Substitutions in a nanobody directed against a Vibrio anti-anti-sigma factor

A methionine, flexible and hydrophobic among charged neighbours, marked the site that this nanobody covered on its target, a Vibrio anti-anti-sigma factor. All structures were predicted, and every statement about binding rests on computed assessments of their interfaces rather than on measurement.

Target sequence: MFTLNESLDISNVVDCKVQYQEWLQQATPLVIDATHVSRVDAAGIQLLVSFVESARLAERDIRLENISEALQEGIDVLGLERWFMESQDATRKT

Starting nanobody: QVQLVESGGGSVQAGGSLRLSCAASGYTSSIYVMAWFRQAPGKGDERVAVIRLKSGVTNYADSVKGRFTISQDNAKNTVYLQMNSLKPEDTALYYCASAKRLVTGGNYENWGQGTQVTVSS

Residues are numbered sequentially along each chain, without an antibody numbering scheme. Each mutant was made from, and compared with, the best design so far, termed the incumbent.

Once Ile51→Leu/Leu102→Asn was introduced, the nanobody became a weaker predicted binder, with no reliable placement on the target. Ile51 in CDR2 had only grazed the target's Met85, whereas Leu102 in CDR3 had nestled among its Ile67, Ile75, Phe84 and Met85. A polar amide probably suited that hydrophobic patch poorly, although the mutations were not separated.

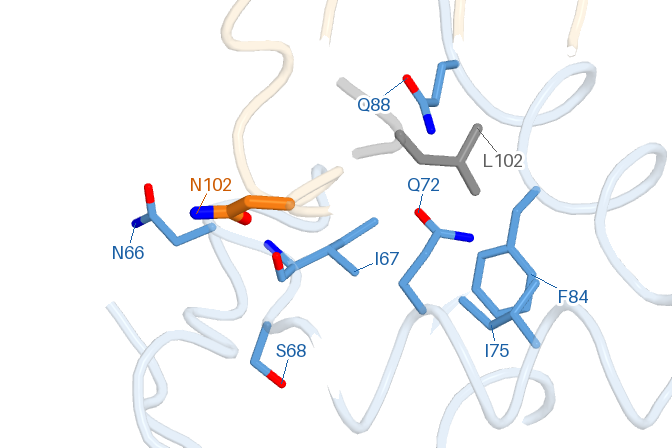
Leu102→Asn, overlaid on the earlier pose near target Ile67, Ile75 and Phe84, with the old side chain gray, the new one orange and target residues blue. The close-ups each come from a single predicted structure, whose polar contacts are dashed; the text follows the consensus of the predictions, so the two can differ.

In modelled complexes, the Arg52→His/Val103→Ser mutant bound less favorably than the incumbent and adopted no dependable pose. Arg52 in CDR2 had formed a salt bridge with target Asp76, and Val103 in CDR3 had brushed target Gln88. Histidine is shorter than arginine and mostly uncharged, but either substitution could have been responsible.

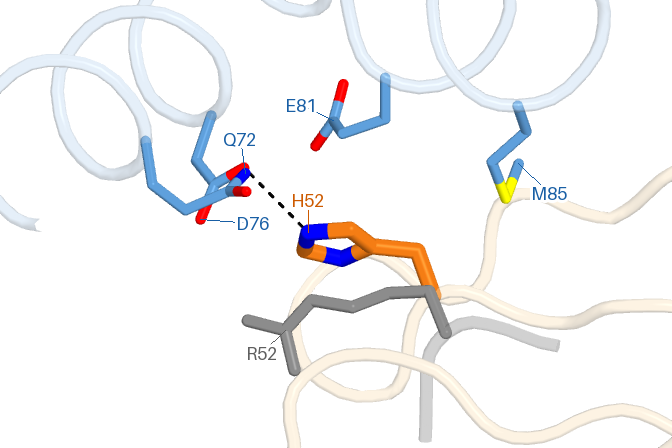
Arg52→His beside target Gln72, Asp76 and Glu81.

Predicted binding after Val50→Phe was stronger, and this mutant became the incumbent. The CDR2 valine had rested against target Met85; the larger ring kept that contact and also reached target Arg82, plausibly burying more surface. Nearby, the nanobody's Val33 replaced its Val57 against the methionine, and its Asn59 gained a hydrogen bond to target Glu86.

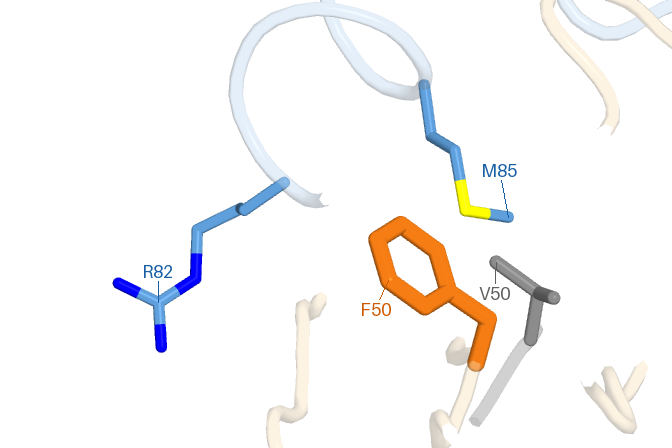
Val50→Phe with target Arg82 and Met85.

With Phe50→Val/Ser55→Arg, the nanobody was predicted to be neither appreciably tighter nor weaker, so the incumbent stood. Valine gave up the contact with target Arg82, while at CDR2 position 55 a hydrogen bond to target Glu81 became a salt bridge. Since valine had been the poorer residue in this background, the new charge pair probably offset the loss of the ring.

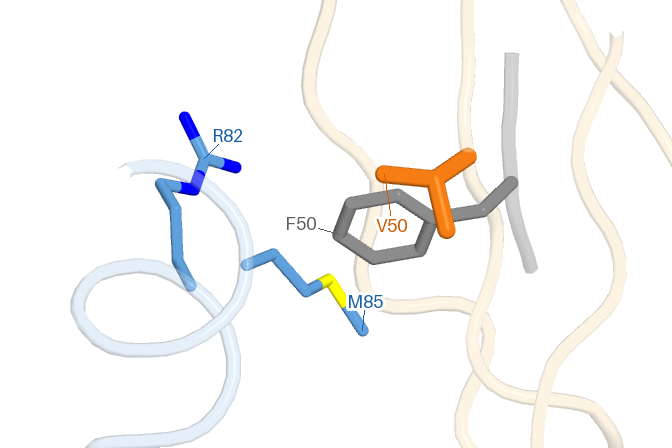
Phe50→Val with target Arg82 and Met85.

The Arg52→Thr/Asn59→Tyr mutant bound more favorably than the incumbent in the models and replaced it. Thr52 surrendered the salt bridge with target Asp76 and merely skimmed target Met85. Tyr59, also in CDR2, lay against target Glu86 without the asparagine's hydrogen bond. These contacts did not explain the gain, but the Asp76 salt bridge was evidently dispensable here.

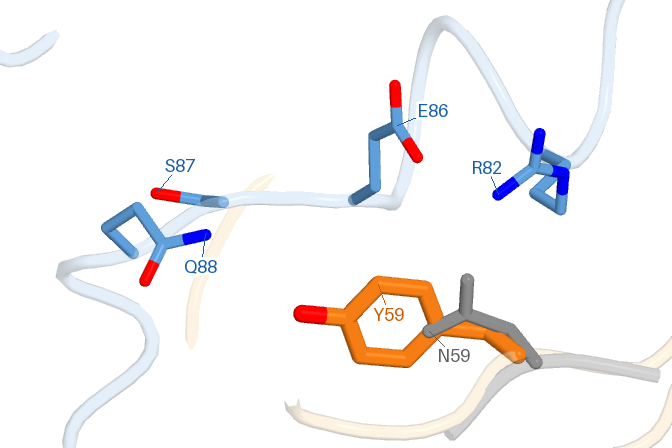
Asn59→Tyr near target Arg82, Glu86 and Gln88.

Computed binding after Gly105→Thr was weaker. The CDR3 glycine had scarcely met target Ala90, whereas threonine pressed against target Arg63 and Gln88. Despite the added contact, a branched residue may have constrained the loop unfavorably in this background.

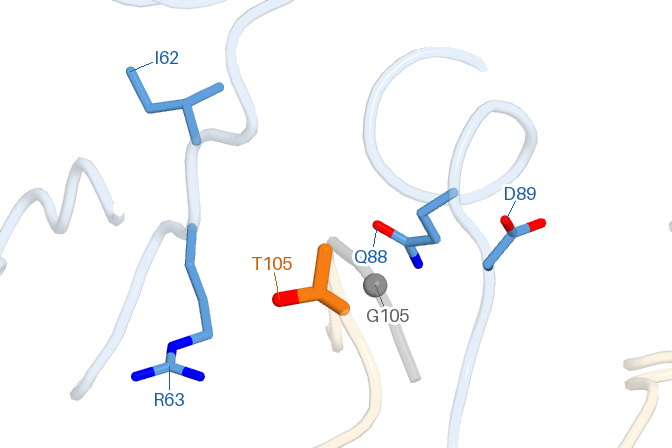
Gly105→Thr near target Arg63, Gln88 and Asp89.

Once Tyr32→His/Thr58→Glu/Arg101→Leu/Leu102→Met was introduced, the nanobody became a far weaker predicted binder and could not be placed with confidence. Tyr32 in CDR1 had hydrogen-bonded to target Gln72 and Asp76, and Thr58 in CDR2 had lightly touched target Arg82. In CDR3, Arg101 had lain along target Ile67, Glu69 and Gln72, with Leu102 in the hydrophobic patch. Disturbing neighbouring contacts together was probably costly, though no single mutation could be blamed.

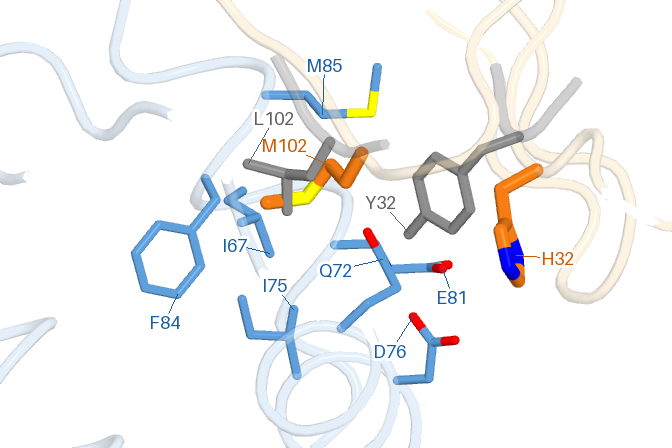
Leu102→Met and Tyr32→His near target Gln72, Asp76, Phe84 and Met85.

The Gly105→Val mutant bound far less favorably than the incumbent in the models. Valine met target Thr91 and the pose shifted, separating framework Asp45 from target Arg92 and framework Arg47 from target Ala90 and the Met85 backbone. As with threonine, branching seemed poorly accommodated in this loop as it then stood, and valine offered no hydrogen-bonding side chain in compensation.

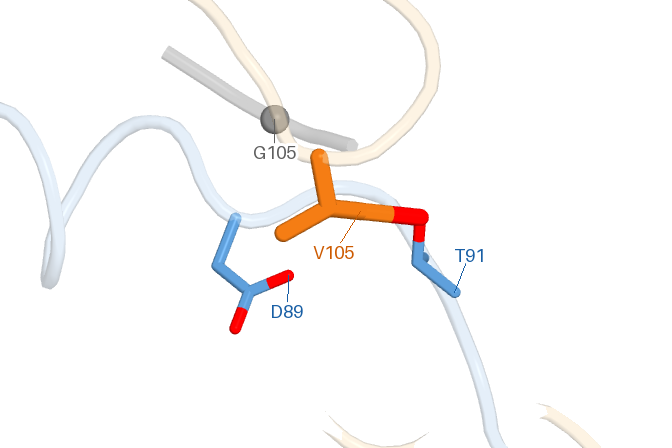
Gly105→Val near target Asp89 and Thr91, with the old nanobody overlaid on the new pose.

Predicted binding after Leu102→Lys/Gly106→Glu was far weaker, and no credible pose emerged. Gly106 in CDR3 had sat loosely beside the target loop from Ala90 to Lys93. Lysine would have brought a charge into the hydrophobic patch that Leu102 had filled, a likely penalty, although the glutamate may have contributed.

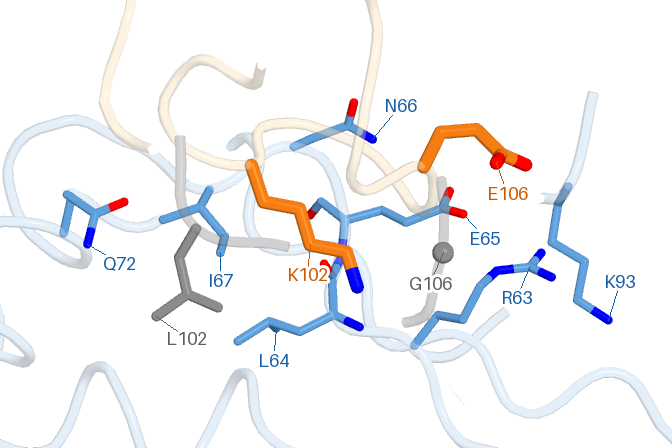
Leu102→Lys and Gly106→Glu, overlaid on the earlier pose near target Glu65, Ile67, Gln72 and Lys93.

With Arg101→Glu, the nanobody became a weaker binder in the calculations. Glutamate formed a hydrogen bond to the backbone of target Ile67 but lost the arginine's broad contact with target Ile67, Glu69 and Gln72. Reversing the charge near the acidic Glu69 probably added to the cost.

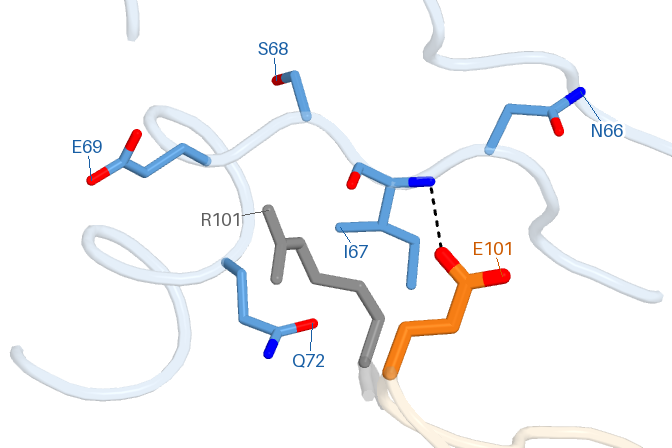
Arg101→Glu beside target Ile67, Glu69 and Gln72.

In modelled complexes, the Phe50→Val/Thr58→Glu/Gly105→Thr/Gly106→Trp mutant bound more favorably than the incumbent, and all four mutations were carried forward. Thr105 now hydrogen-bonded to target Asp89 and to the backbone of target Gln88 and Ala90. Glu58 bonded through its own backbone to target Arg82, Val50 retained contact with target Met85, and Trp106 only grazed target Ala90 and Thr91. Threonine had been unfavorable alone, so its new bonds presumably depended on the accompanying changes, and the credit belonged to the combination.

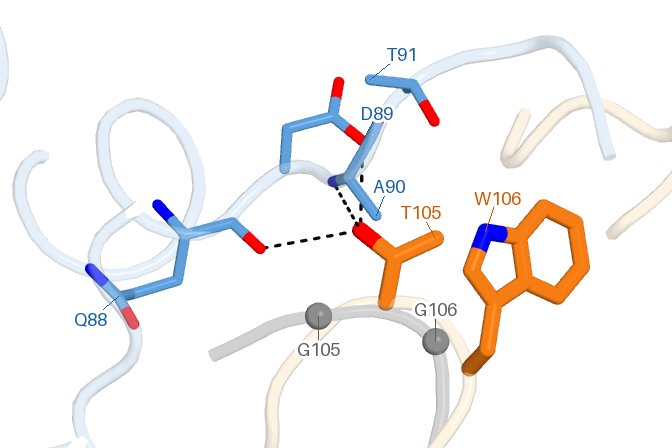
Gly105→Thr and Gly106→Trp along target Gln88 to Thr91, with the old nanobody overlaid on the new pose.

Computed binding after Leu102→Ile was far weaker. Isoleucine kept the leucine's contacts with target Gln72, Phe84 and Met85 and added target Ile67 and Glu81, but the nanobody's Thr105 lost its hydrogen bonds to the target backbone. Branching closer to the main chain may have displaced CDR3, suggesting that shape mattered here as well as hydrophobicity.

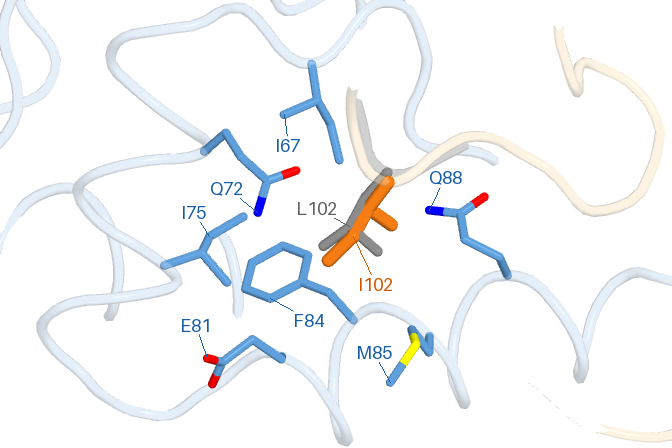
Leu102→Ile among target Ile67, Gln72, Phe84 and Met85.

Once Tyr32→Asp/Asn107→Gly was introduced, the nanobody became a far weaker predicted binder, with no trustworthy pose. Asn107 in CDR3 had made only glancing contact with target Glu65. Aspartate removed the ring that had rested on target Gln72 and Asp76 and brought a negative charge toward the latter, making it the likelier, though unproven, cause.

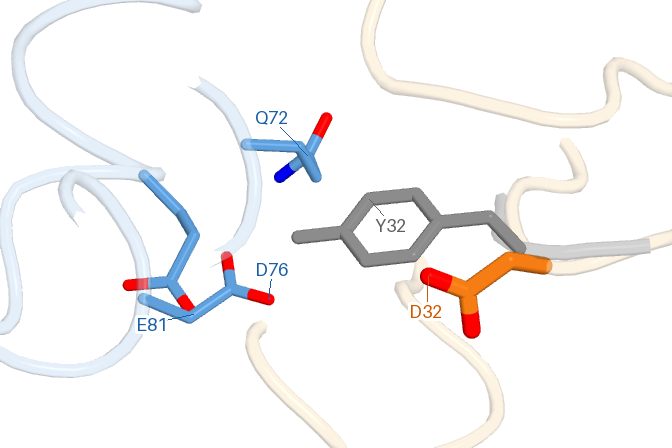
Tyr32→Asp near target Gln72, Asp76 and Glu81.

The Tyr32→Trp mutant bound far less favorably than the incumbent in the models. Tryptophan still hydrogen-bonded to target Asp76 and extended to target Glu81, but lost the bond to target Gln72. The nanobody's Leu102 also lost its close fit against target Gln72 and Met85, so the bulkier ring may have unsettled the neighbouring CDR3.

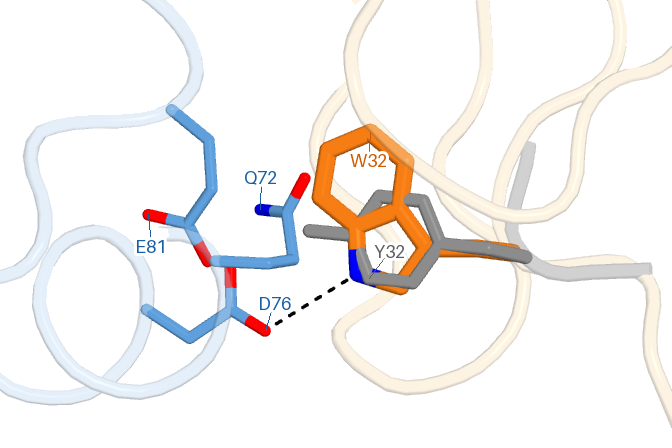
Tyr32→Trp against target Gln72, Asp76 and Glu81.

Predicted binding after Val57→Ile/Leu102→Ser was far weaker, and the complex could not be modelled reliably. Val57 in CDR2 had leaned on target Glu81 and Arg82, and isoleucine was a modest enlargement. The small, polar serine probably mattered more, being unable to cover target Phe84 and Met85 as leucine had.

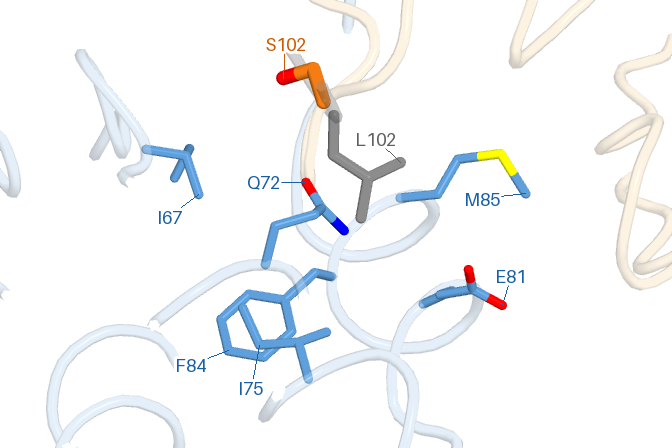
Leu102→Ser near target Gln72, Phe84 and Met85.

With Ser55→Arg, the nanobody became a tighter predicted binder, and the mutation was retained. The serine's hydrogen bond to target Glu81 gave way to a salt bridge, and the long side chain lay against both Glu81 and Asp76 of the target. A positive charge plausibly suited this acidic surface, consistent with its earlier apparent compensation for the loss of Phe50.

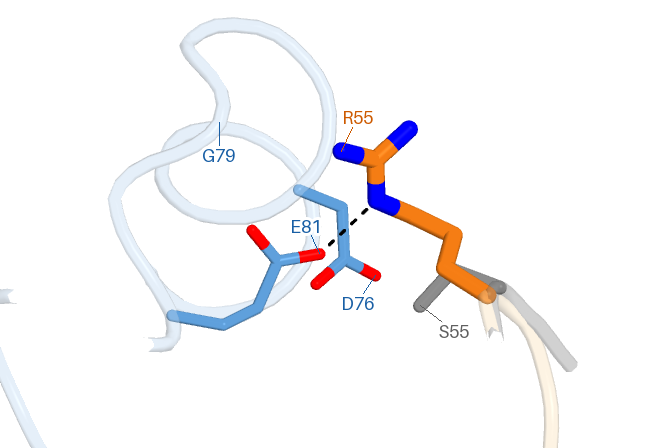
Ser55→Arg beside target Asp76 and Glu81.

This mutant, Arg52→Thr/Ser55→Arg/Thr58→Glu/Asn59→Tyr/Gly105→Thr/Gly106→Trp relative to the start, was the best overall. It was predicted to bind far better than the starting nanobody, through a confidently modelled interface.

Final nanobody: QVQLVESGGGSVQAGGSLRLSCAASGYTSSIYVMAWFRQAPGKGDERVAVITLKRGVEYYADSVKGRFTISQDNAKNTVYLQMNSLKPEDTALYYCASAKRLVTTWNYENWGQGTQVTVSS

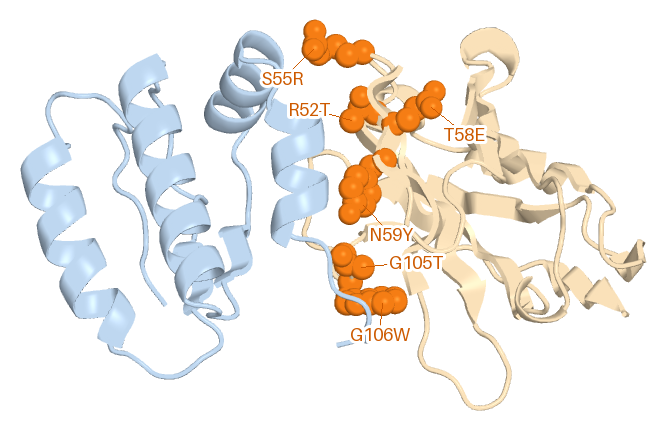
The final complex, with the target pale blue, the nanobody pale orange and the side chains that differ from the start as orange spheres.

Taken together, the predictions favored a binder with leucine at position 102 against the target's Phe84 and Met85, and tyrosine at 32 bonded to its Gln72 and Asp76. Around this core they favored arginine at 55 for target Glu81, and arginine over glutamate at 101 near target Glu69. Position 50 needed a hydrophobic side chain against target Met85 in every favored design, either valine or phenylalanine according to context. Tyr59, beside target Glu86, was favored as a pair with Thr52, and Thr105, bonded to the target's Gln88–Ala90 stretch, only together with Val50, Glu58 and Trp106. The predictions argued against isolated branched substitutions at 105, acidic side chains facing the target's carboxylates, and polar or charged residues at 102, although the latter were tested only in combination. Even the conservative Leu102→Ile and Tyr32→Trp were strongly disfavored, suggesting that the core required a particular shape as well as the appropriate chemistry.